Nanobody mutations against a DUF6504 protein

The nanobody covered a surface of β-strands and adjoining loops on the DUF6504 domain-containing protein from a Bacillota bacterium, where aromatic and aliphatic side chains lay among several glutamates. All structures and effects on binding were computed, not measured.

Target sequence: MKVRQRQIEVLLDQQGEPASFSWPGQREVVAEIIDKWWEGGRWWAGEGEMIVYRLLTRRGGLYEIHFHSGEGTWWLDRVFD

Starting nanobody: QVQLAESGGGLVQPGGSLRLSCSASGGSFYFLLMGWYRQAPGKQRELVASIEIANPRYTNYADSVKGRFTISRDNVEKRVYLEMNNLKPEDTAVYYCNAKRFGDDYWGQGTQVTVSS

Co-folded model of the target and the binder:
């Protein structure tokens, strides 16, 4: 399931991995990084590389977020039921 | 090929100030986290300060430098700075710039800071 992408703020731990993330009126603390991977984005369209994280939060939510390395911004891609 | 270059180290008296600068070249300029580590002779390399590139208000400091050191970032020049005030002999070390991207660590060659009367 895909939720409309929105820009978020991500707090990183000392190793540079997501520890929590927030957007207006919402905050989630990461309990576990389930998976992470590179996606090339649409490099044929000039988009930069993306680092995608699948996260389990302390409140039990499952999320996918990504860092857009070409823009230096974080995005929320999916919220799983 | 990513390269990090430090500058601004030197010899200073106790109570003095220095400003370190780190620049990145030769690759992606959008790291997740950048920061400063230091290593004194016979000691392990330790974190001094770090800053998130996407959100520069998110900083972290070692307890020993809080209130004396300030890390900051210049978005336009893609540089990271460490302003060191009220320096003490125990701050004497080689200071290394670090940048982190997807499990990779990038390190500068280091710049010597010596605090001595």
């Amino acid at each position: 399931m895909k939720v409309r992408q929105r820009q978020i703020e991500v707090l990183l731990d000392q190793q540079g991995e997501p520890a929590s993330f927030s957007w207006p009126g919402q905050r989630e603390v990461v309990a576990e990084i389930i998976d992470k991977w590179w996606e090339g984005g649409r490099w044929w369209a000039g988009e930069g590389e993306m680092i995608v994280y699948r996260l389990l939060t302390r409140r039990g939510g499952l999320y996918e977020i990504h860092f857009h390395s070409g823009e230096g911004t974080w995005w929320l891609d999916r919220v799983f039921d | 090929q990513v390269q990090l270059a430090e500058s601004g180290g030197g010899l200073v008296q106790p109570g003095g100030s220095l400003r370190l600068s780190c620049s990145a070249s030769g690759g992606s300029f959008y790291f997740l986290l950048m920061g400063w580590y230091r290593q004194a002779p016979g000691k392990q390399r330790e974190l001094v300060a770090s800053i998130e590139i996407a959100n520069p208000r998110y900083t972290n400091y070692a307890d020993s430098v809080k209130g004396r050191f300030t890390i900051s970032r210049d978005n336009v020049e893609k540089r990271v700075y460490l302003e060191m005030n009220n320096l003490k002999p125990e701050d004497t070390a080689v200071y290394y710039c670090n940048a982190k991207r997807f499990g990779d660590d990038y390190w500068g060659q280091g710049t010597q800071v010596t605090v001595s009367s």

Numbering is sequential along each chain, not an antibody scheme. Mutations are always in the binder, and each design was built on and compared with the best so far, the working design.

L32Y made predicted binding much weaker. In CDR1, the leucine had rested against target F67 and W74, whereas the mutant could not be placed reliably. The larger, more polar tyrosine probably did not fit against these rings.

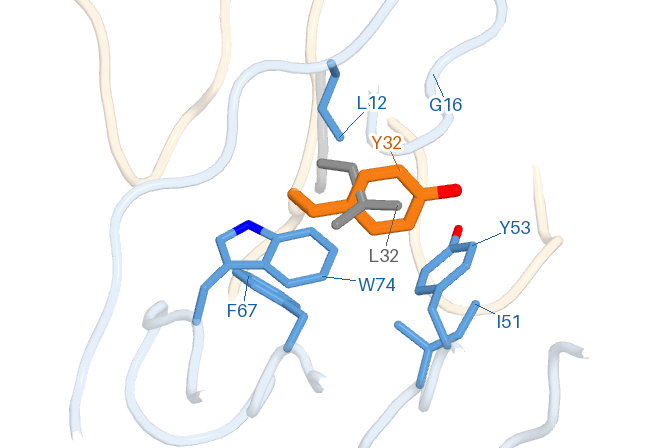
L32Y, with the old side chain in gray, the new one in orange, and target residues including I51, F67 and W74 in blue. Throughout, dashed lines are the polar contacts of just the one model drawn; some don't hold up in repeat predictions, and the text doesn't count them.

Y30N/Y58N/F102I was a far poorer predicted binder. It removed a ring from each CDR: binder Y30 had covered target F67 and S69 through G72, Y58 had lain along target E9 to L11, and F102 had met target K36, W37, W38 and I51. Lost packing may explain why no convincing complex emerged.

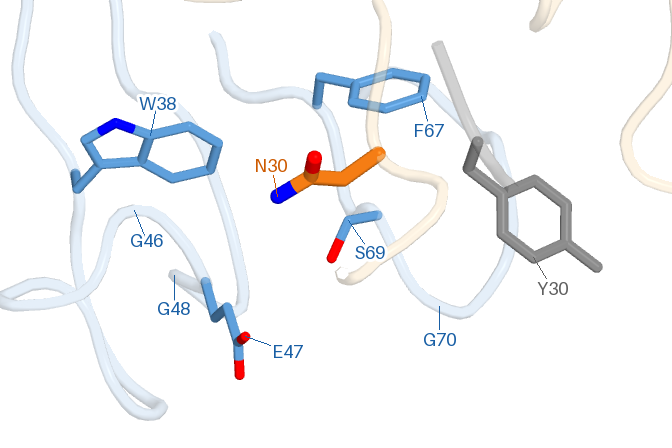
Y30N near target F67, S69 and G70.

With L33F/E52D/F102A, predicted affinity decreased sharply. Binder L33 had touched target Q14 and G16, while E52 in CDR2 had hydrogen-bonded to the backbone of target L12. Aspartate has less reach, and alanine could cover little of the patch around target W38, but the binding geometry was too uncertain to single out a cause.

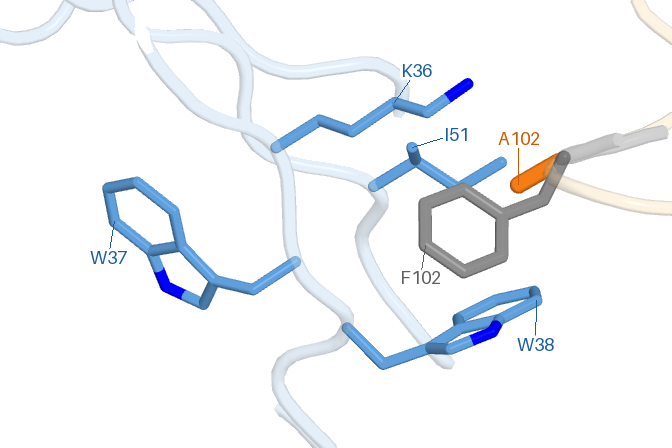
F102A overlaid on the earlier pose, beside target K36, W37, W38 and I51.

Y58N alone gave much weaker predicted binding. This CDR2 tyrosine had hydrogen-bonded to target E9 and leaned on V10 and L11, and without it the model found no dependable arrangement. Asparagine can also form hydrogen bonds, so the ring's reach and surface were probably what mattered.

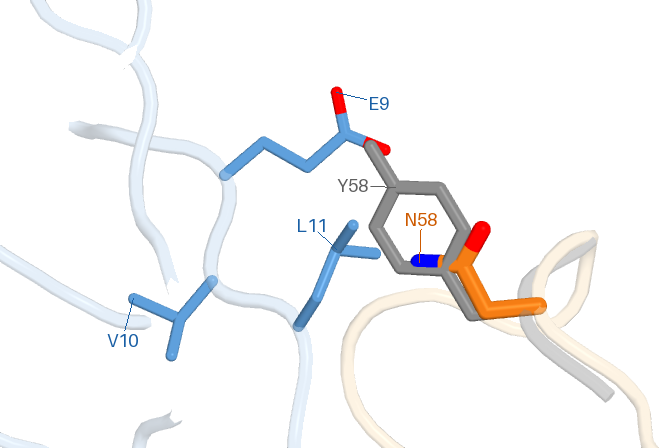
Y58N beside target E9, V10 and L11.

Predicted affinity decreased greatly with K100T/F102E. In CDR3, K100 had touched target Q15, and F102 had occupied the patch around target W38 and I51. Putting a carboxylate on that largely nonpolar surface was plausibly costly, although there was no trustworthy structure and neither mutation was tried alone.

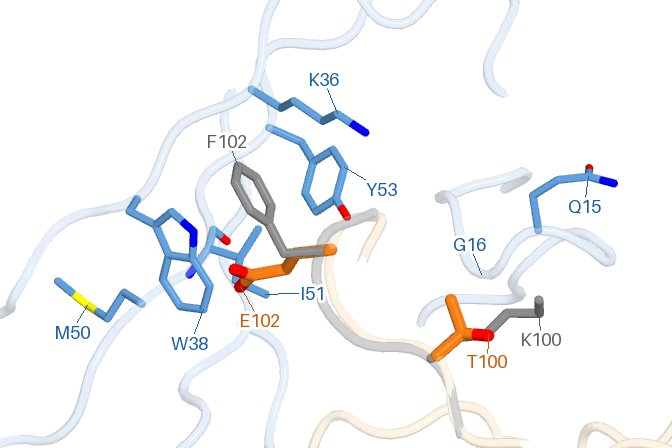
K100T/F102E overlaid on the earlier pose, near target Q15, K36, W38 and I51.

E52Q/R57K/F102M was a better predicted binder and replaced the starting sequence as the working design. Binder M102 kept the contacts with target K36, W37, W38 and I51, and its backbone gained a hydrogen bond to K36. Binder Q52 stayed against target L11 and L12 without the earlier hydrogen bond, and K57 preserved the salt bridge to target E9. Elsewhere, binder L32 reached target I51, while framework L47 left target Q14. A flexible methionine and less negative charge near an acidic target could both have helped.

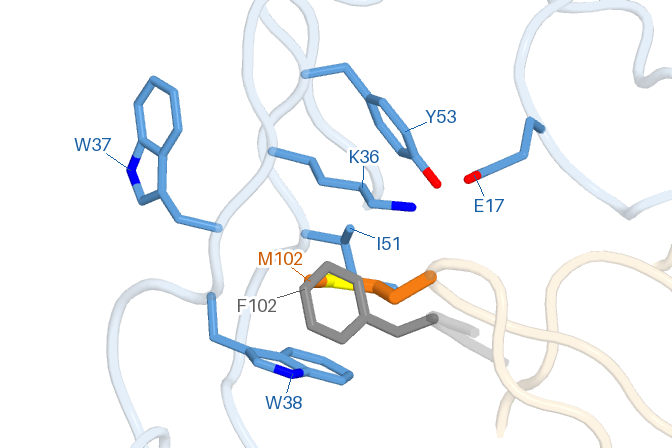
F102M against target K36, W37, W38 and I51.

S28F/Q52D/M102F weakened predicted binding. Binder position 28 made no lasting contact before or after. D52 only grazed target V10 and L12, and the restored F102 covered the same patch as methionine but lacked the backbone hydrogen bond to target K36. Either loss could have contributed.

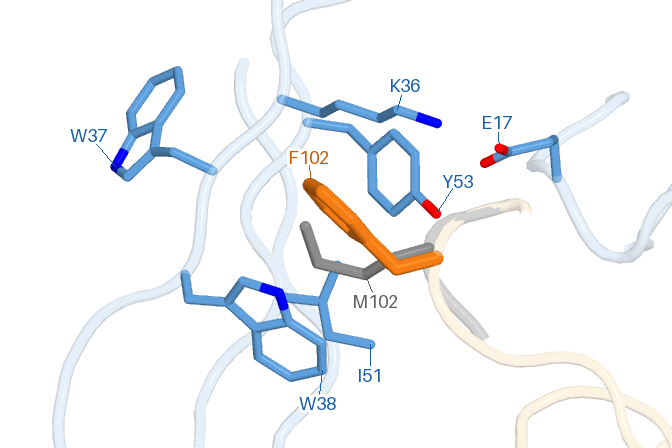
M102F against target K36, W37, W38 and I51.

Predicted affinity increased with N55E/D104E, and both mutations were carried forward. In CDR2, E55 still touched target E9 but lost the asparagine's hydrogen bond to it, and CDR3 position 104 had no stable partner in either form. Binder L32 gained contact with target Y53, but the contacts did not readily explain the improvement.

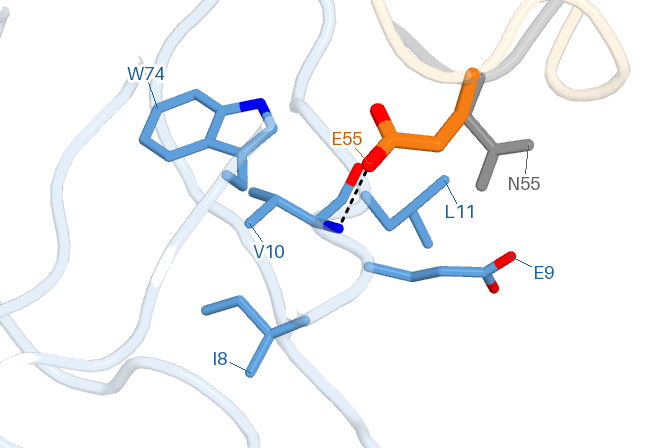
N55E near target E9, V10 and L11.

L32P made predicted binding stronger and joined the working design. Proline retained the contacts with target I51, F67 and W74, though not Y53. Nearby, binder Y30 gained a backbone-to-backbone hydrogen bond with target S69 and settled against G70 and E71. The compact, rigid proline may have shaped CDR1 to suit that loop, outweighing the loss of the E55 contact, K57 salt bridge and Y58 hydrogen bond that the binder had made with target E9.

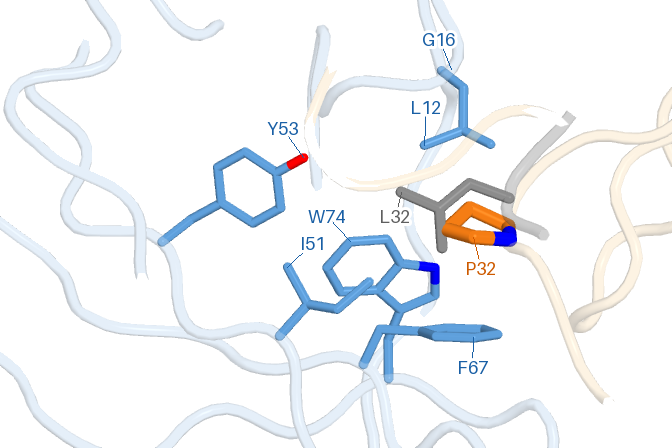
L32P among target I51, Y53, F67 and W74.

P32L/M102F, which restored two starting residues, was a much poorer predicted binder. Binder L32 did not reach target I51, F102 missed target W38, and Y30 lost its backbone bond to target S69. New contacts from binder L47 and E55 evidently did not compensate. The result fitted the proposed role of proline, although it did not isolate methionine's contribution.

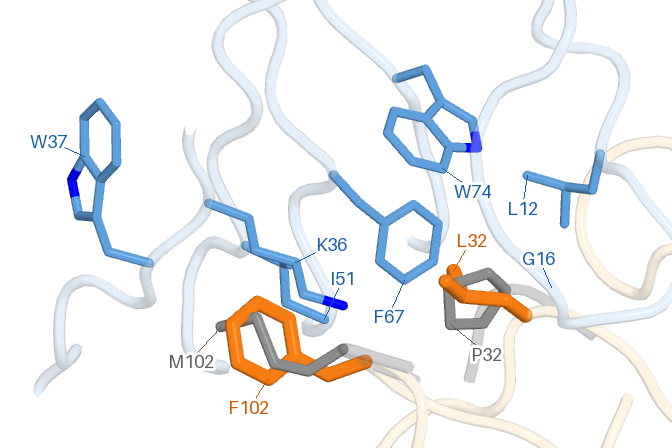
P32L/M102F with target K36, W37, I51, F67 and W74.

For F31M/E55F/G103F, predicted binding was far weaker. Binder position 31 still only brushed target F67. Binder F55 now lay against target E9, while F103 met target E17 and K36 and hydrogen-bonded to E17 through its backbone. These added contacts did not explain the decline, though bulky rings may have been poor partners for such charged surroundings.

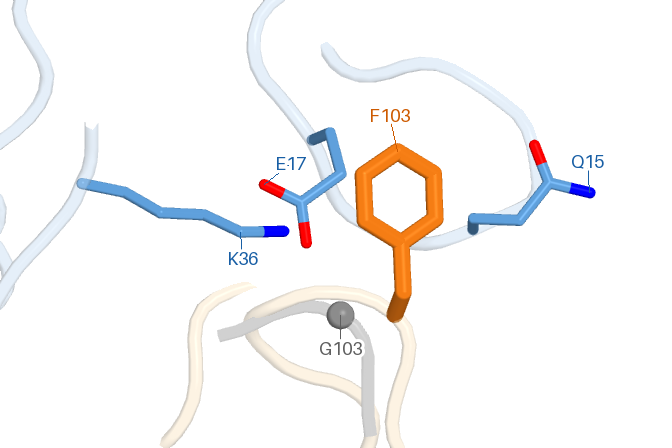
G103F near target Q15, E17 and K36.

S28F/Q52D/K57G brought a large decrease in predicted affinity. In the working design, binder S28 by now hydrogen-bonded to the backbone of target G48, and Q52 to that of target V10 and L12, while K57 had no regular partner. The mutant had no well-defined placement. Neither phenylalanine nor charged aspartate has a side-chain hydrogen-bond donor, which may have cost it those backbone bonds.

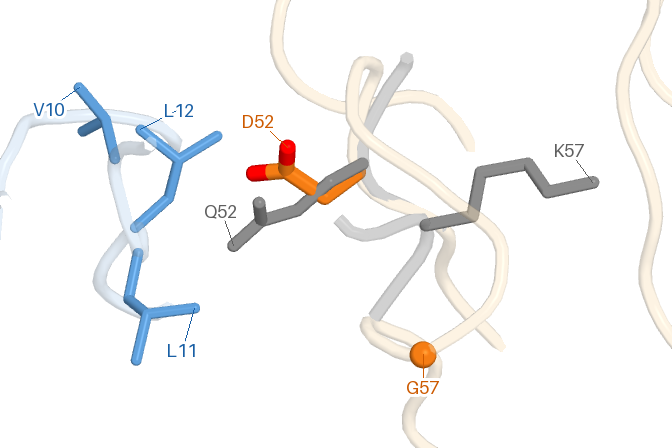
Q52D/K57G overlaid on the earlier pose, beside target V10, L11 and L12.

F31L/P32T/A54I left predicted binding much weaker. Binder P32 had sat against target I51, F67 and W74, with F31 skimming target F67 and A54 close to target F67 and G72 through W74. No reliable complex was obtained. Threonine may have loosened CDR1, or isoleucine may have crowded the neighbouring surface.

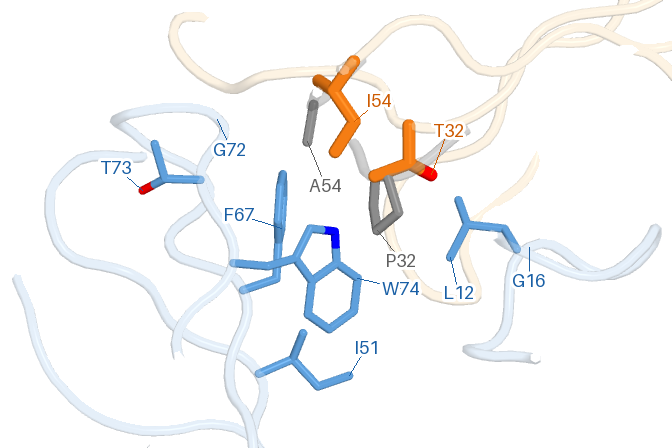
P32T/A54I near target I51, F67, G72, T73 and W74.

G27H/F31I/A54T proved a far poorer predicted binder. Binder positions 27 and 31 lost their faint contacts with target E47 and F67. Binder T54 now pressed on target F67, and F29 replaced Y30 against target S69, while P32 lost target I51 and W74. This suggested that CDR1 had shifted off its hydrophobic seat.

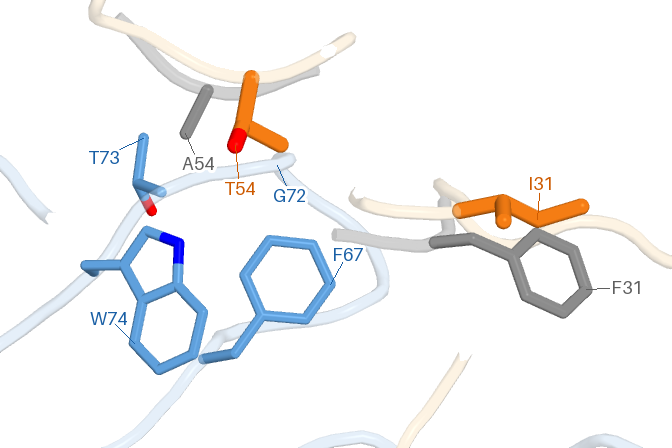
F31I/A54T beside target F67, G72, T73 and W74.

With Q52Y, predicted affinity decreased steeply. Glutamine had hydrogen-bonded to the backbone of target V10 and L12, and the tyrosine variant could not be positioned with confidence. A bulky, rigid ring probably could not reproduce the amide's fit along that strand.

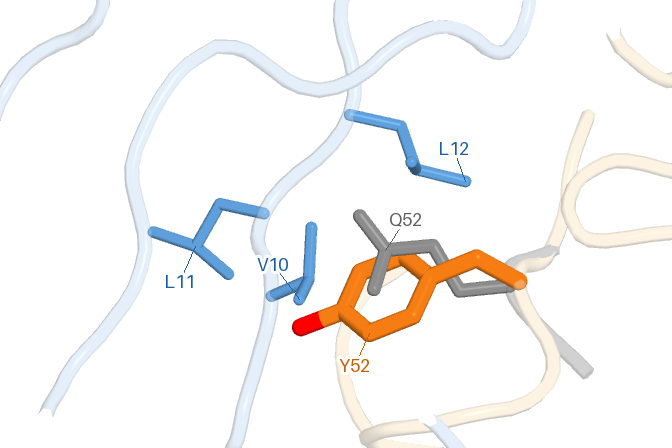
Q52Y overlaid on the earlier pose, against target V10, L11 and L12.

I53M left predicted binding essentially unchanged and was not kept. Both side chains at this CDR2 position made only glancing contact with target G72, consistent with a peripheral site that tolerated a similarly sized replacement.

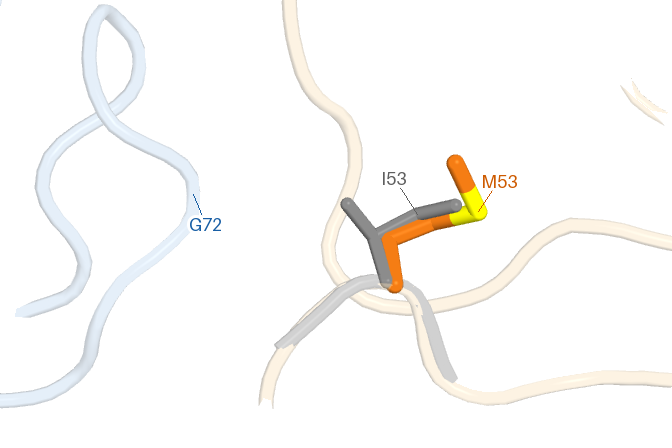
I53M beside target G72.

I53F/A54K made predicted binding far weaker. Binder F53 rested on target G72, but K54 found no stable partner. Binder K57 and Y58 regained their polar bonds to target E9, while E55 came close to that like charge. Binder P32 and R101 both lost target I51, and P56 lost target E9. Charge repulsion and poorer packing may have outweighed the recovered bonds.

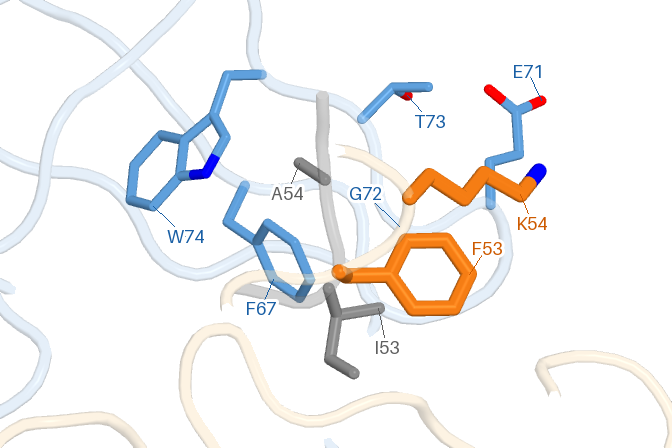
I53F/A54K near target F67, E71, G72, T73 and W74.

The best design overall was L32P/E52Q/N55E/R57K/F102M/D104E, a far better predicted binder than the starting nanobody, with a confidently modelled interface.

Final sequence: QVQLAESGGGLVQPGGSLRLSCSASGGSFYFPLMGWYRQAPGKQRELVASIQIAEPKYTNYADSVKGRFTISRDNVEKRVYLEMNNLKPEDTAVYYCNAKRMGEDYWGQGTQVTVSS

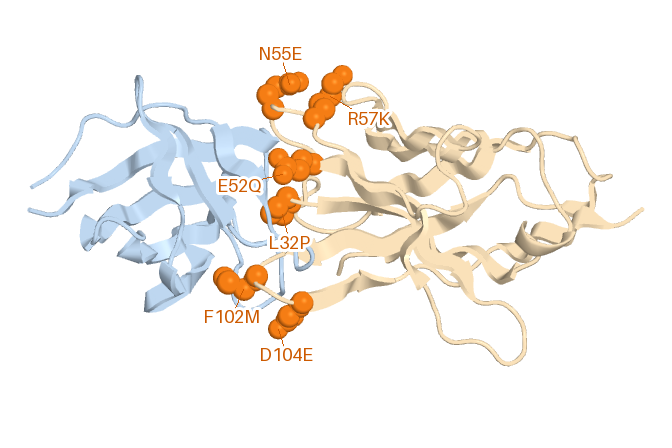
The final complex, with the target in pale blue, the binder in pale orange and the side chains that differ from the start as orange spheres.

The predictions favored a binder that covered two hydrophobic patches and hydrogen-bonded to the target backbone around them. At target I51, F67 and W74, they preferred a compact proline at binder position 32, with binder Y30 lying along the target's S69 loop. At target K36 to W38 and I51, the best design used a flexible, nonpolar M102 supported by binder R101. Binder Q52 supplied an amide for the backbone of target V10 and L12, while binder S28 and R101 bonded to the backbone of target G48 and G46, respectively. Q52 and M102 arrived together with K57, so their separate benefits remained unresolved. Binder Y58 was also worth keeping, although it was tested only in the starting background.

The predictions disfavored tyrosine at binder positions 32 and 52 and asparagine at 58. On the less direct evidence of combined mutations, they also argued against aspartate at 52, a small or acidic residue at 102, and enlarging A54. Extra contacts with target E9 were no sign of stronger predicted binding when packing around target I51 was lost.